Engineer: The target is Zwei Ig domain protein zig-8-like isoform X1, from Endopterygota, and the design is an 87-residue minibinder.

Target sequence: MIMGEKRAVLCPRRRQVPLLVVTTLLVGVRTELVDPKFKEPIANVTAPVGREAILSCVVQDLAGYKVAWLRVDTQTILTIASHVITKNHRIAVSHSDHRTWFLHIREVRESDRGWYMCQINTDPMKSQIGYLEVVGE

Starting design: MSEEEEMEQFLEQFEEAERIAENNGGDFEEAEFFLKILARRYRRFLRNPEFRKLVEKAVSRDPDEDDGEVLPRFKRKLLRRLRRAAQ

Computed backbone of the complex, before any changes:
Amino acid sequence: MIMGEKRAVLCPRRRQVPLLVVTTLLVGVRTELVDPKFKEPIANVTAPVGREAILSCVVQDLAGYKVAWLRVDTQTILTIASHVITKNHRIAVSHSDHRTWFLHIREVRESDRGWYMCQINTDPMKSQIGYLEVVGE
Amino acid sequence: MSEEEEMEQFLEQFEEAERIAENNGGDFEEAEFFLKILARRYRRFLRNPEFRKLVEKAVSRDPDEDDGEVLPRFKRKLLRRLRRAAQ
């Protein structure tokens, strides 16, 4: 009698269609209203071996965009937003009011010397680089 | 680095992108950012059809393990981005 209960298979599929429309509208509105910019270049940093180095990336009008730190020389993704991606335990990230993004490199080693990139997930992506110089003991 | 080492590193980083998407409970933005960076880094290799076939096979290897809607949507976005990077 009621073997053909309508499974309302429609509910799951209908939800995906509205989600795509909403996502498209939100992306369009965000990109039209806000265009984040780097307020200043990344200051190059000099740190002695064994000490902490901190690189700063200052962003204006970040809004909902995300900031990533990369190591250019090794092509390694270090952090995305507040999450540390690298397995290097000496790396941390922090920020002040979503504007100044700090890459922390603890117990600096000679192998940390090189270029680091701060990147914003705009389309196209915006990026700038800064240099970490490491000096002897 | 050899091509084999690049492939292994790529697949390892793809697994990290899956973990990012999973940990954020369906908020894809960080995982998409990670993938955008990854696709740029491997753009030359993604133009190789054999490399793309291996990546697509690895991405699709176990759909049953990913019962949530988050991971299938993420994998579809990954595949689209990889194909675009090949152009």
């Amino acid at each position: 009698m009621i073997m053909g209960e309508k499974r309302a298979v429609l509910c799951p599929r209908r939800r995906q269609v509205p989600l795509l429309v909403v996502t498209t509208l939100l992306v369009g509105v965000r990109t039209e209203l806000v265009d984040p910019k780097f307020k200043e270049p990344i200051a190059n940093v000099t740190a002695p071996v064994g000490r902490e180095a901190i690189l700063s990336c200052v962003v204006q009008d970040l809004a909902g965009y995300k900031v990533a730190w990369l190591r250019v020389d090794t092509q390694t993704i270090l952090t995305i937003a507040s999450h540390v991606i690298t397995k290097n335990h000496r790396i941390a990230v922090s920020h002040s009011d979503h504007r100044t993004w700090f890459l922390h490199i603890r117990e600096v080693r000679e192998s940390d010397r090189g270029w680091y990139m701060c990147q914003i997930n705009t389309d196209p992506m915006k990026s700038q680089i800064g240099y970490l110089e490491v000096v002897g003991e | 680095m050899s091509e084999e080492e690049e492939m292994e590193q790529f697949l390892e980083q793809f697994e990290e992108a899956e973990r990012i998407a999973e940990n954020n409970g369906g908020d894809f933005e960080e995982a998409e950012f990670f993938l955008k960076i990854l696709a740029r880094r491997y753009r030359r290799f993604l133009r190789n059809p054999e490399f793309r076939k291996l990546v697509e096979k690895a991405v699709s290897r176990d759909p049953d393990e990913d019962d949530g809607e988050v991971l299938p949507r993420f994998k579809r976005k990954l595949l689209r981005r990889l194909r675009r990077a090949a152009q």

How does it sit?

Analyst: Binder helix 2 supplies most of the interface. Its F33 nestles among target residues including K66, A68, N121 and M125, while its F34 and I37 cover a hydrophobic patch formed by target L70, I77, I80 and I85. Helix 1 lies alongside, reaching target I85 and K87. All structures and outcomes here are computed predictions, unverified by measurement.

Engineer: Besides F33, the binder has R41, which hydrogen-bonds to target Q75. Would an F33W, R41L variant bind less well than the start?

Analyst: Yes, far less well in the prediction. No reliable bound arrangement emerges. Tryptophan may be too bulky, and leucine's side chain cannot hydrogen-bond, but their effects cannot be separated.

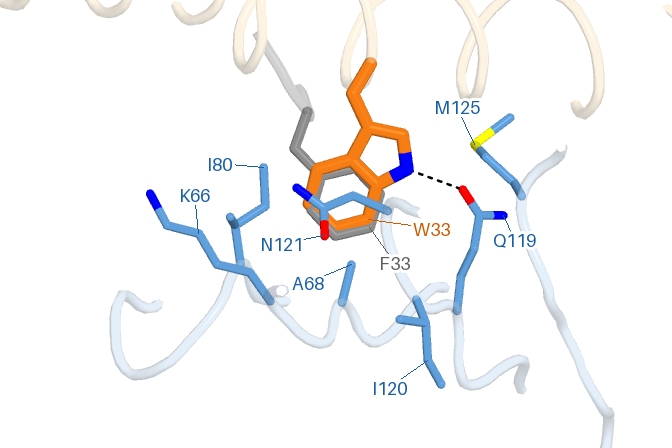
F33W, with the old side chain gray, the new one orange and target residues, including K66, N121 and M125, blue. Here and below, any dashes link polar atoms that lie close in one sampled model; the text counts only contacts that most of the models share.

Engineer: Binder E30 touches target I80 and A81 and hydrogen-bonds to H83. Does E30K bind less or more avidly?

Analyst: Far less avidly, as modelled, with no dependable placement. The reversed charge may be repelled by nearby target K66.

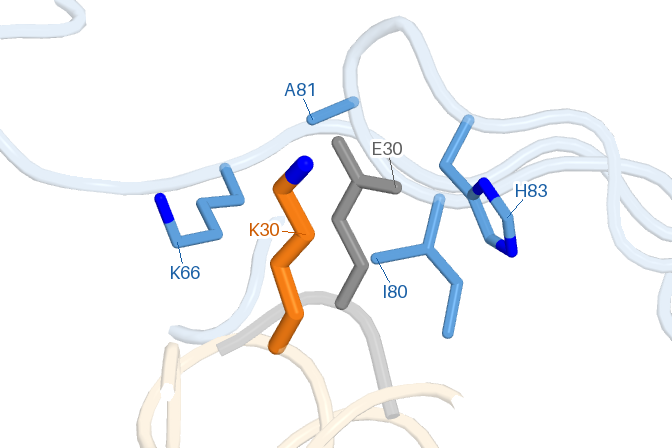
E30K beside target K66, I80, A81 and H83.

Engineer: Binder R73, in helix 4, has no lasting target contact. Does R73F change the hold?

Analyst: Not really; predicted binding is similar, probably because phenylalanine also stays off the target. Binder K36 loses its salt bridge to target D123 at little apparent cost.

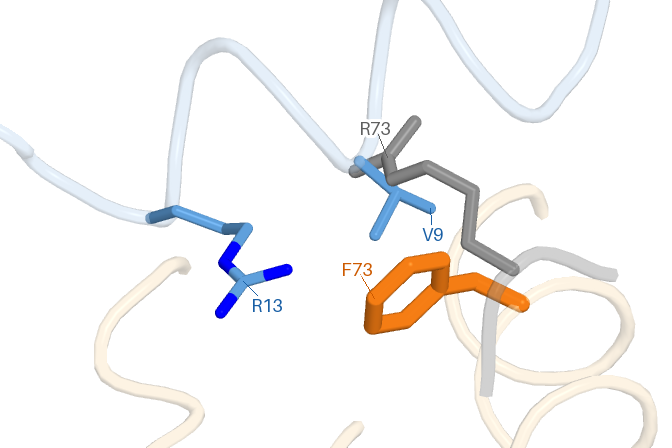
R73F with target V9 and R13, the old binder overlaid on the new pose.

Engineer: Binder N24 grazes target H83, and R41 bonds to target Q75's backbone and side chain. What's the likely effect of N24T with R41Q?

Analyst: Likely no real change. Threonine still grazes target H83, and glutamine keeps the backbone hydrogen bond, which may suffice. The start remains the working design.

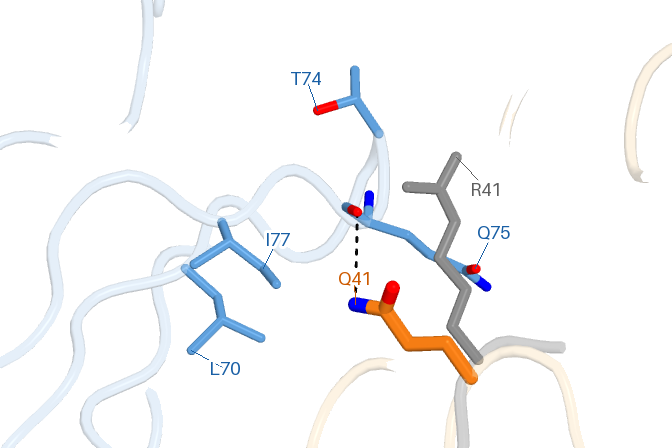
R41Q near target L70, T74, Q75 and I77.

Engineer: Binder F34 rests against target I77, I80 and I85. Is F34L predicted to strengthen or weaken binding?

Analyst: To strengthen it, so it enters the working design. Leucine meets the same isoleucines, while binder E30 gains a salt bridge to target K66 and binder I20 moves from target I85 to H83. A smaller hydrophobic side chain may let the helix settle better.

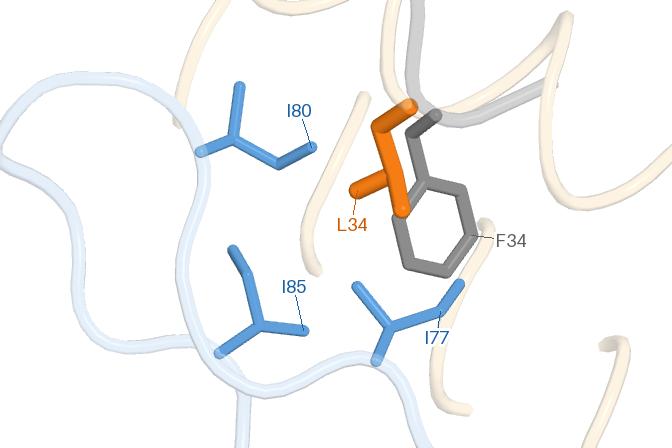
F34L against target I77, I80 and I85.

Engineer: Binder I37 touches target L70 and I77. Would I37L bind less well than the working design?

Analyst: No, it is predicted to bind better, and is kept. The binder shifts, and leucine adds target M125 to those contacts. Branching farther from the backbone may suit both this surface and the helix.

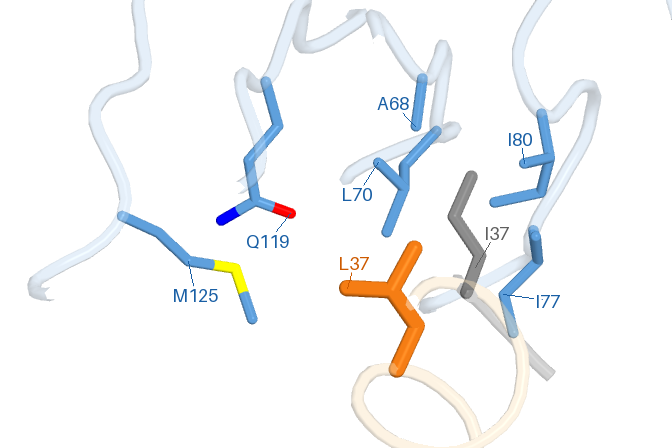
I37L among target L70, I77 and M125.

Engineer: Binder E6 makes no steady contact, while L38 leans on target I77. Does E6A with L38M bind less or more avidly?

Analyst: More avidly, by prediction, and both carry forward. The binder repositions again, but alanine stays clear and methionine only brushes target I77, so the contacts don't explain the gain.

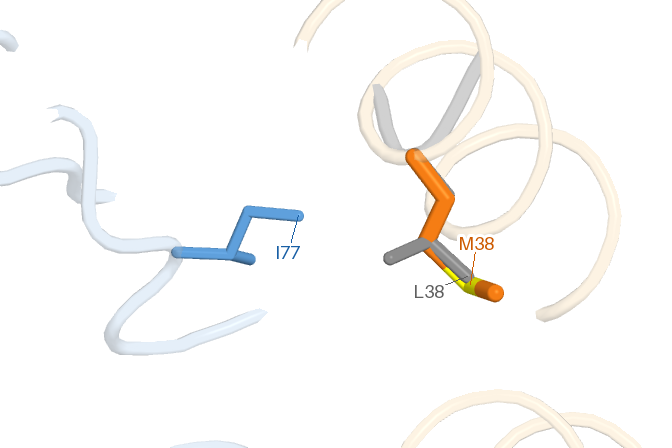
L38M beside target I77.

Engineer: Binder Q13 skims target I77 and I85, E16 touches target I85, and F33 spans target K66 to A68, I80, I120, N121 and M125. Do Q13E, E16L and F33L together change the hold?

Analyst: Yes, the predicted hold weakens greatly. The helix 1 positions keep their contacts, but binder L33 reaches only target I80 and N121, and binder R41 loses its backbone bond to target Q75. Losing the aromatic ring is the likeliest cause, though it isn't isolated.

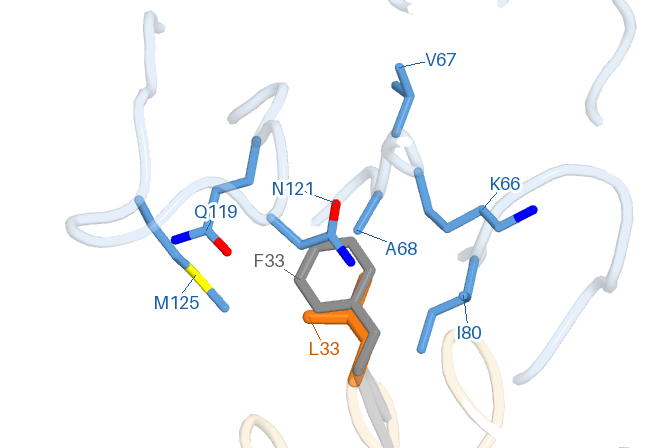
F33L among target K66, A68, I80, N121 and M125.

Engineer: Binder E12 now just reaches target K87, and Q13 skims those isoleucines. What's the likely effect of E12D with Q13D?

Analyst: Likely no real change, so neither is kept. Binder D12 rests against target K87, and D13 stays marginal. This edge seems to tolerate short acidic side chains.

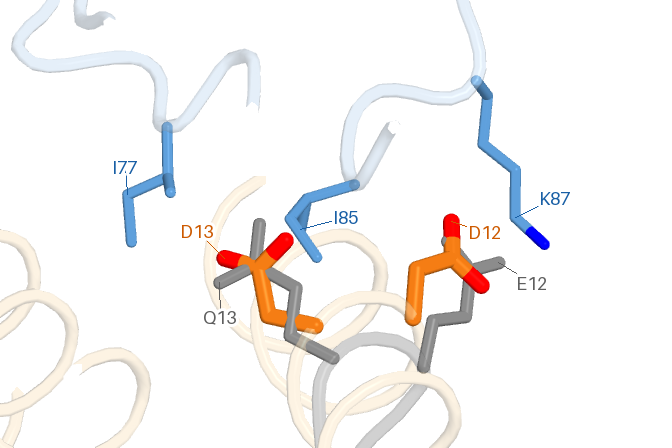
E12D and Q13D near target I77, I85 and K87.

Engineer: Binder I20 touches target H83, E29 hydrogen-bonds to target N121, and E30 pairs with target K66. Would I20M, E29D and E30L together strengthen or weaken binding?

Analyst: They are predicted to weaken it. Methionine keeps its contact, but the shorter aspartate loses its hydrogen bond, and leucine forfeits the salt bridge and a bond to target H83. Those polar losses plausibly outweigh added contact with target I80.

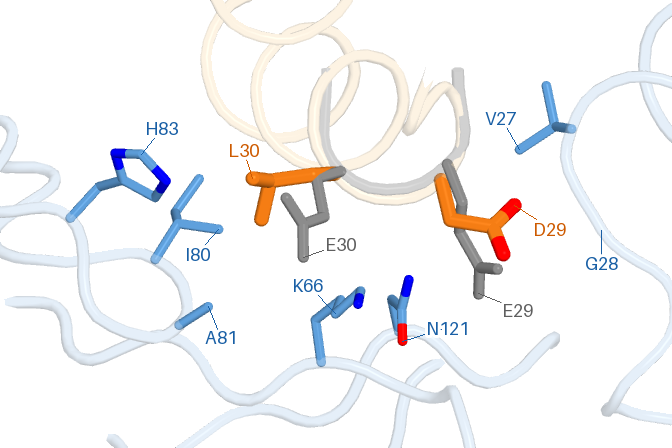
E29D and E30L near target K66, H83 and N121, the old binder overlaid on the new pose.

Engineer: Binder E29 and F33 both meet target K66 and N121, while R40 lies against target M125. Would E29N, F33T and R40S bind less well?

Analyst: Yes, far less well, as computed. The binder shifts and S40 loses contact. Its N29 and T33 hydrogen-bond to target N121, and N29 also to target G64's backbone, but threonine covers much less surface. New polar bonds apparently cannot replace the ring, although the other substitutions may contribute.

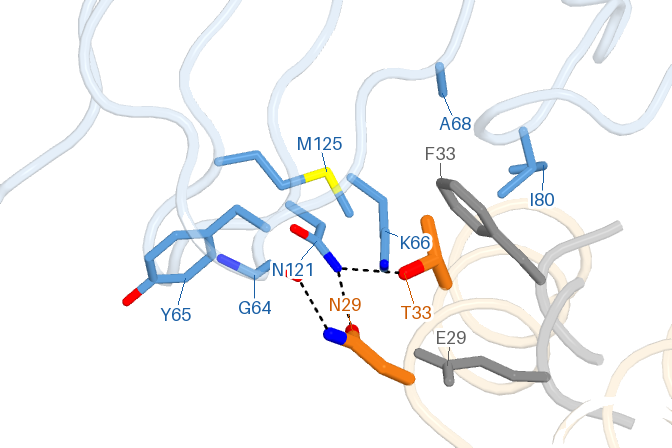
F33T and E29N near target G64, K66, I80 and N121.

Engineer: With binder E12 grazing target K87 and I20 against target H83, does E12W plus I20M bind less or more avidly?

Analyst: Less avidly, in the prediction. Tryptophan spreads over target I85, T86 and K87, and methionine adds target I80, so the contacts don't explain the loss. Removing an acid near target K87 might matter.

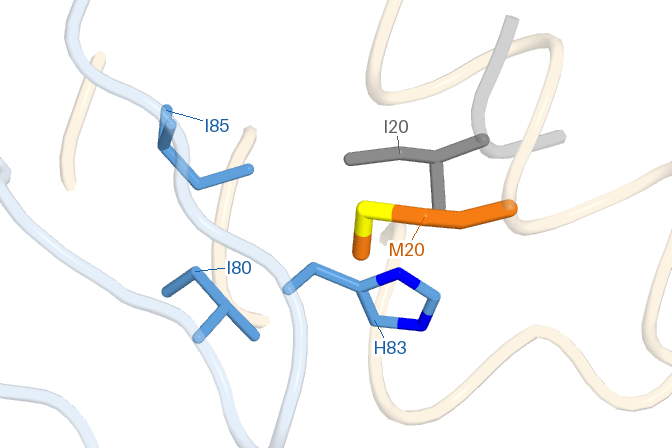
I20M beside target I80, H83 and I85.

Engineer: Binder E29 and E30 both contact target K66. If we swap in E29M and E30R, does the hold differ?

Analyst: Yes, the modelled binder loses much of its hold and has no reliable placement. As with E30K, positive charge near target K66 is a suspect, though E29M also removes an acid.

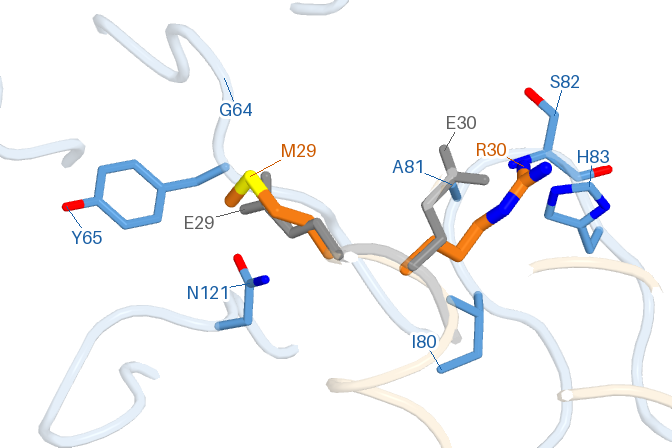
E29M and E30R overlaid on the earlier pose, near target A81, H83 and N121.

Engineer: Binder R40 touches target M125, while binder E18 and F74 have no stable contacts. What's the likely effect of E18A, R40L and F74L?

Analyst: A predicted gain in binding, and all three join the working design. Binder L40 only brushes target M125, the other two remain off the interface, and binder L37 leaves target L70. The contacts offer no explanation, and no single substitution earns the credit.

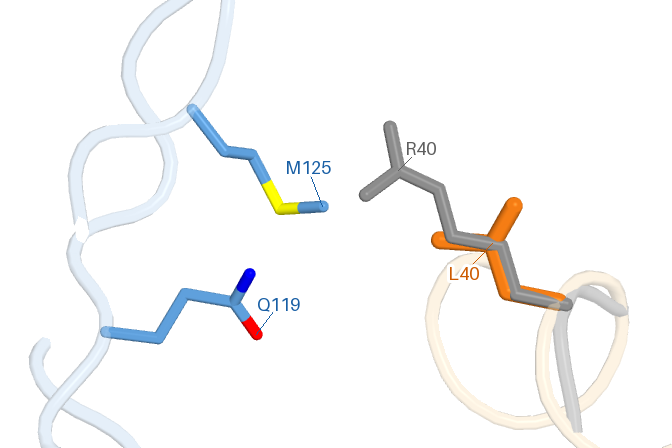
R40L near target Q119 and M125.

Engineer: Binder E16 rests on target I85. Is E16K predicted to strengthen or weaken binding?

Analyst: Neither; predicted binding stays about the same, so glutamate remains. Lysine adds hydrogen bonds to the backbone of target V84 and I85, but these may merely replace bonds to water.

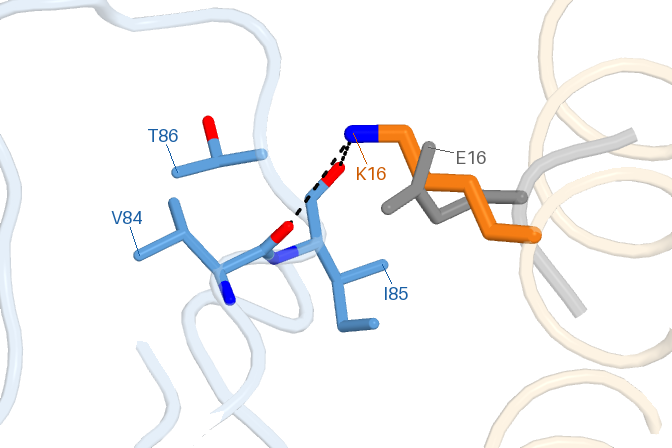
E16K beside target V84, I85 and T86.

Engineer: Binder E30 has its salt bridge to target K66 and hydrogen bond to H83. Would E30Q bind less well?

Analyst: Yes, less well, as modelled. Glutamine keeps the hydrogen bond but loses the bridge, and binder D27 pairs with target K66 instead. Since the size hardly changes, the negative charge itself appears valuable at position 30.

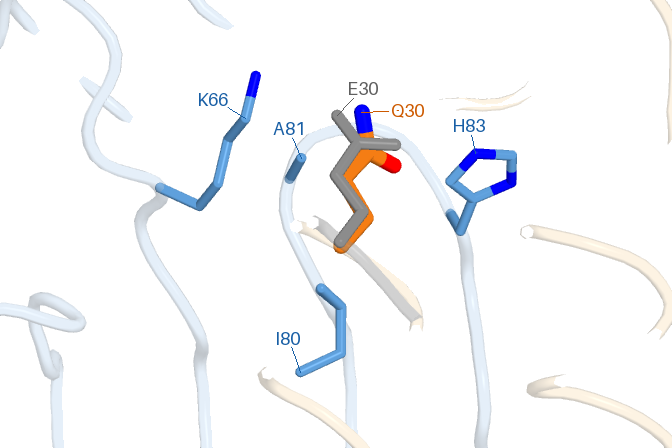
E30Q among target K66, I80, A81 and H83.

Engineer: Binder Q9 and L78 have no persistent target contacts. Does Q9R with L78M bind less or more avidly?

Analyst: Less avidly, by prediction. Neither new residue engages the target, and binder L37 regains target L70, leaving the loss unexplained.

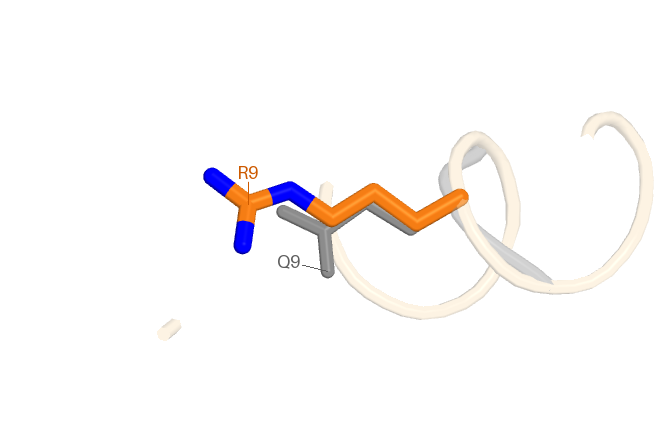
Q9R, the old binder overlaid on the new pose, with no target residue close enough to draw.

Engineer: Binder L34 covers target I77, I80 and I85. Does L34N alter the hold?

Analyst: Yes, the predicted hold drops sharply. Asparagine retains only target I80, binder E30 loses its salt bridge, and binder F33 loses target V67 and I80. A polar amide probably suits this hydrophobic patch poorly.

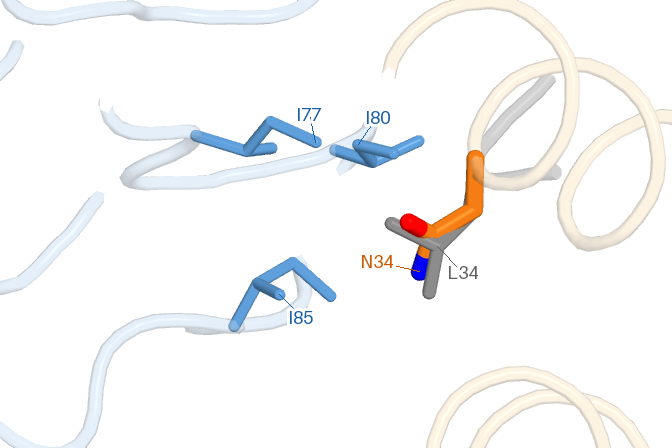
L34N against target I77, I80 and I85.

Engineer: Binder L35 in helix 2, and L54 and E56 in helix 3, lack steady target contacts. What's the likely effect of L35A, L54A and E56A?

Analyst: A loss in binding is expected. None of the alanines engages the target, so direct contacts don't account for it. Trimming the leucines may loosen the binder's own core.

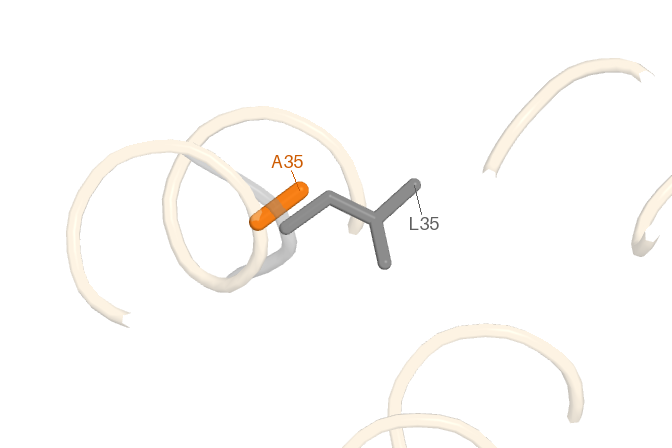
L35A, the old binder overlaid on the new pose, with no target residue close enough to draw.

Engineer: Which design comes out best?

Analyst: The one carrying E6A, E18A, F34L, I37L, L38M, R40L and F74L. It is predicted to bind far better than the start, with a confidently modelled interface.

Final design: MSEEEAMEQFLEQFEEAARIAENNGGDFEEAEFLLKLMALRYRRFLRNPEFRKLVEKAVSRDPDEDDGEVLPRLKRKLLRRLRRAAQ

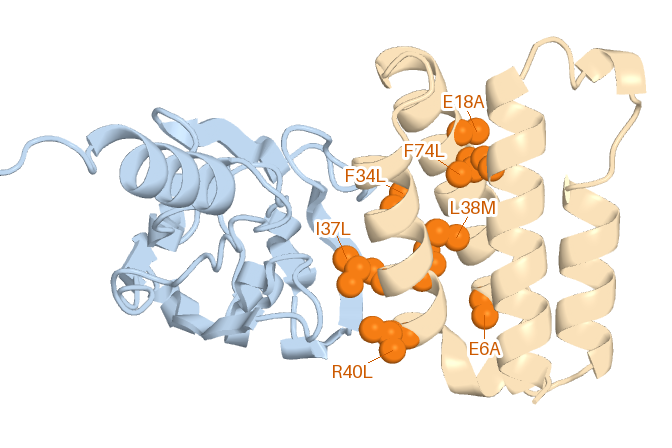
The final complex, target pale blue and binder pale orange, with side chains that differ from the start as orange spheres.

Engineer: What does this target want from a binder?

Analyst: The predictions favor a hydrophobic face on helix 2: phenylalanine at 33 against target K66, V67, A68, I80 and N121, leucine at 34 on the target's isoleucine patch, and leucine at 37 against target I77 and M125. Beside that face, they favor glutamate at 30, linking to target K66 and H83.

At the rim, binder E29 hydrogen-bonds to target N121, E12 pairs with target K87, and R41 bonds to target Q75, though no variant isolates their value. Binder position 12 tolerates aspartate, 16 lysine and 41 glutamine.

The predictions argue against a neutral or especially a positive residue at 30, and against a polar one at 34. Replacing binder F33 or trimming its L35 and L54 also looks risky, although that evidence comes from combined substitutions.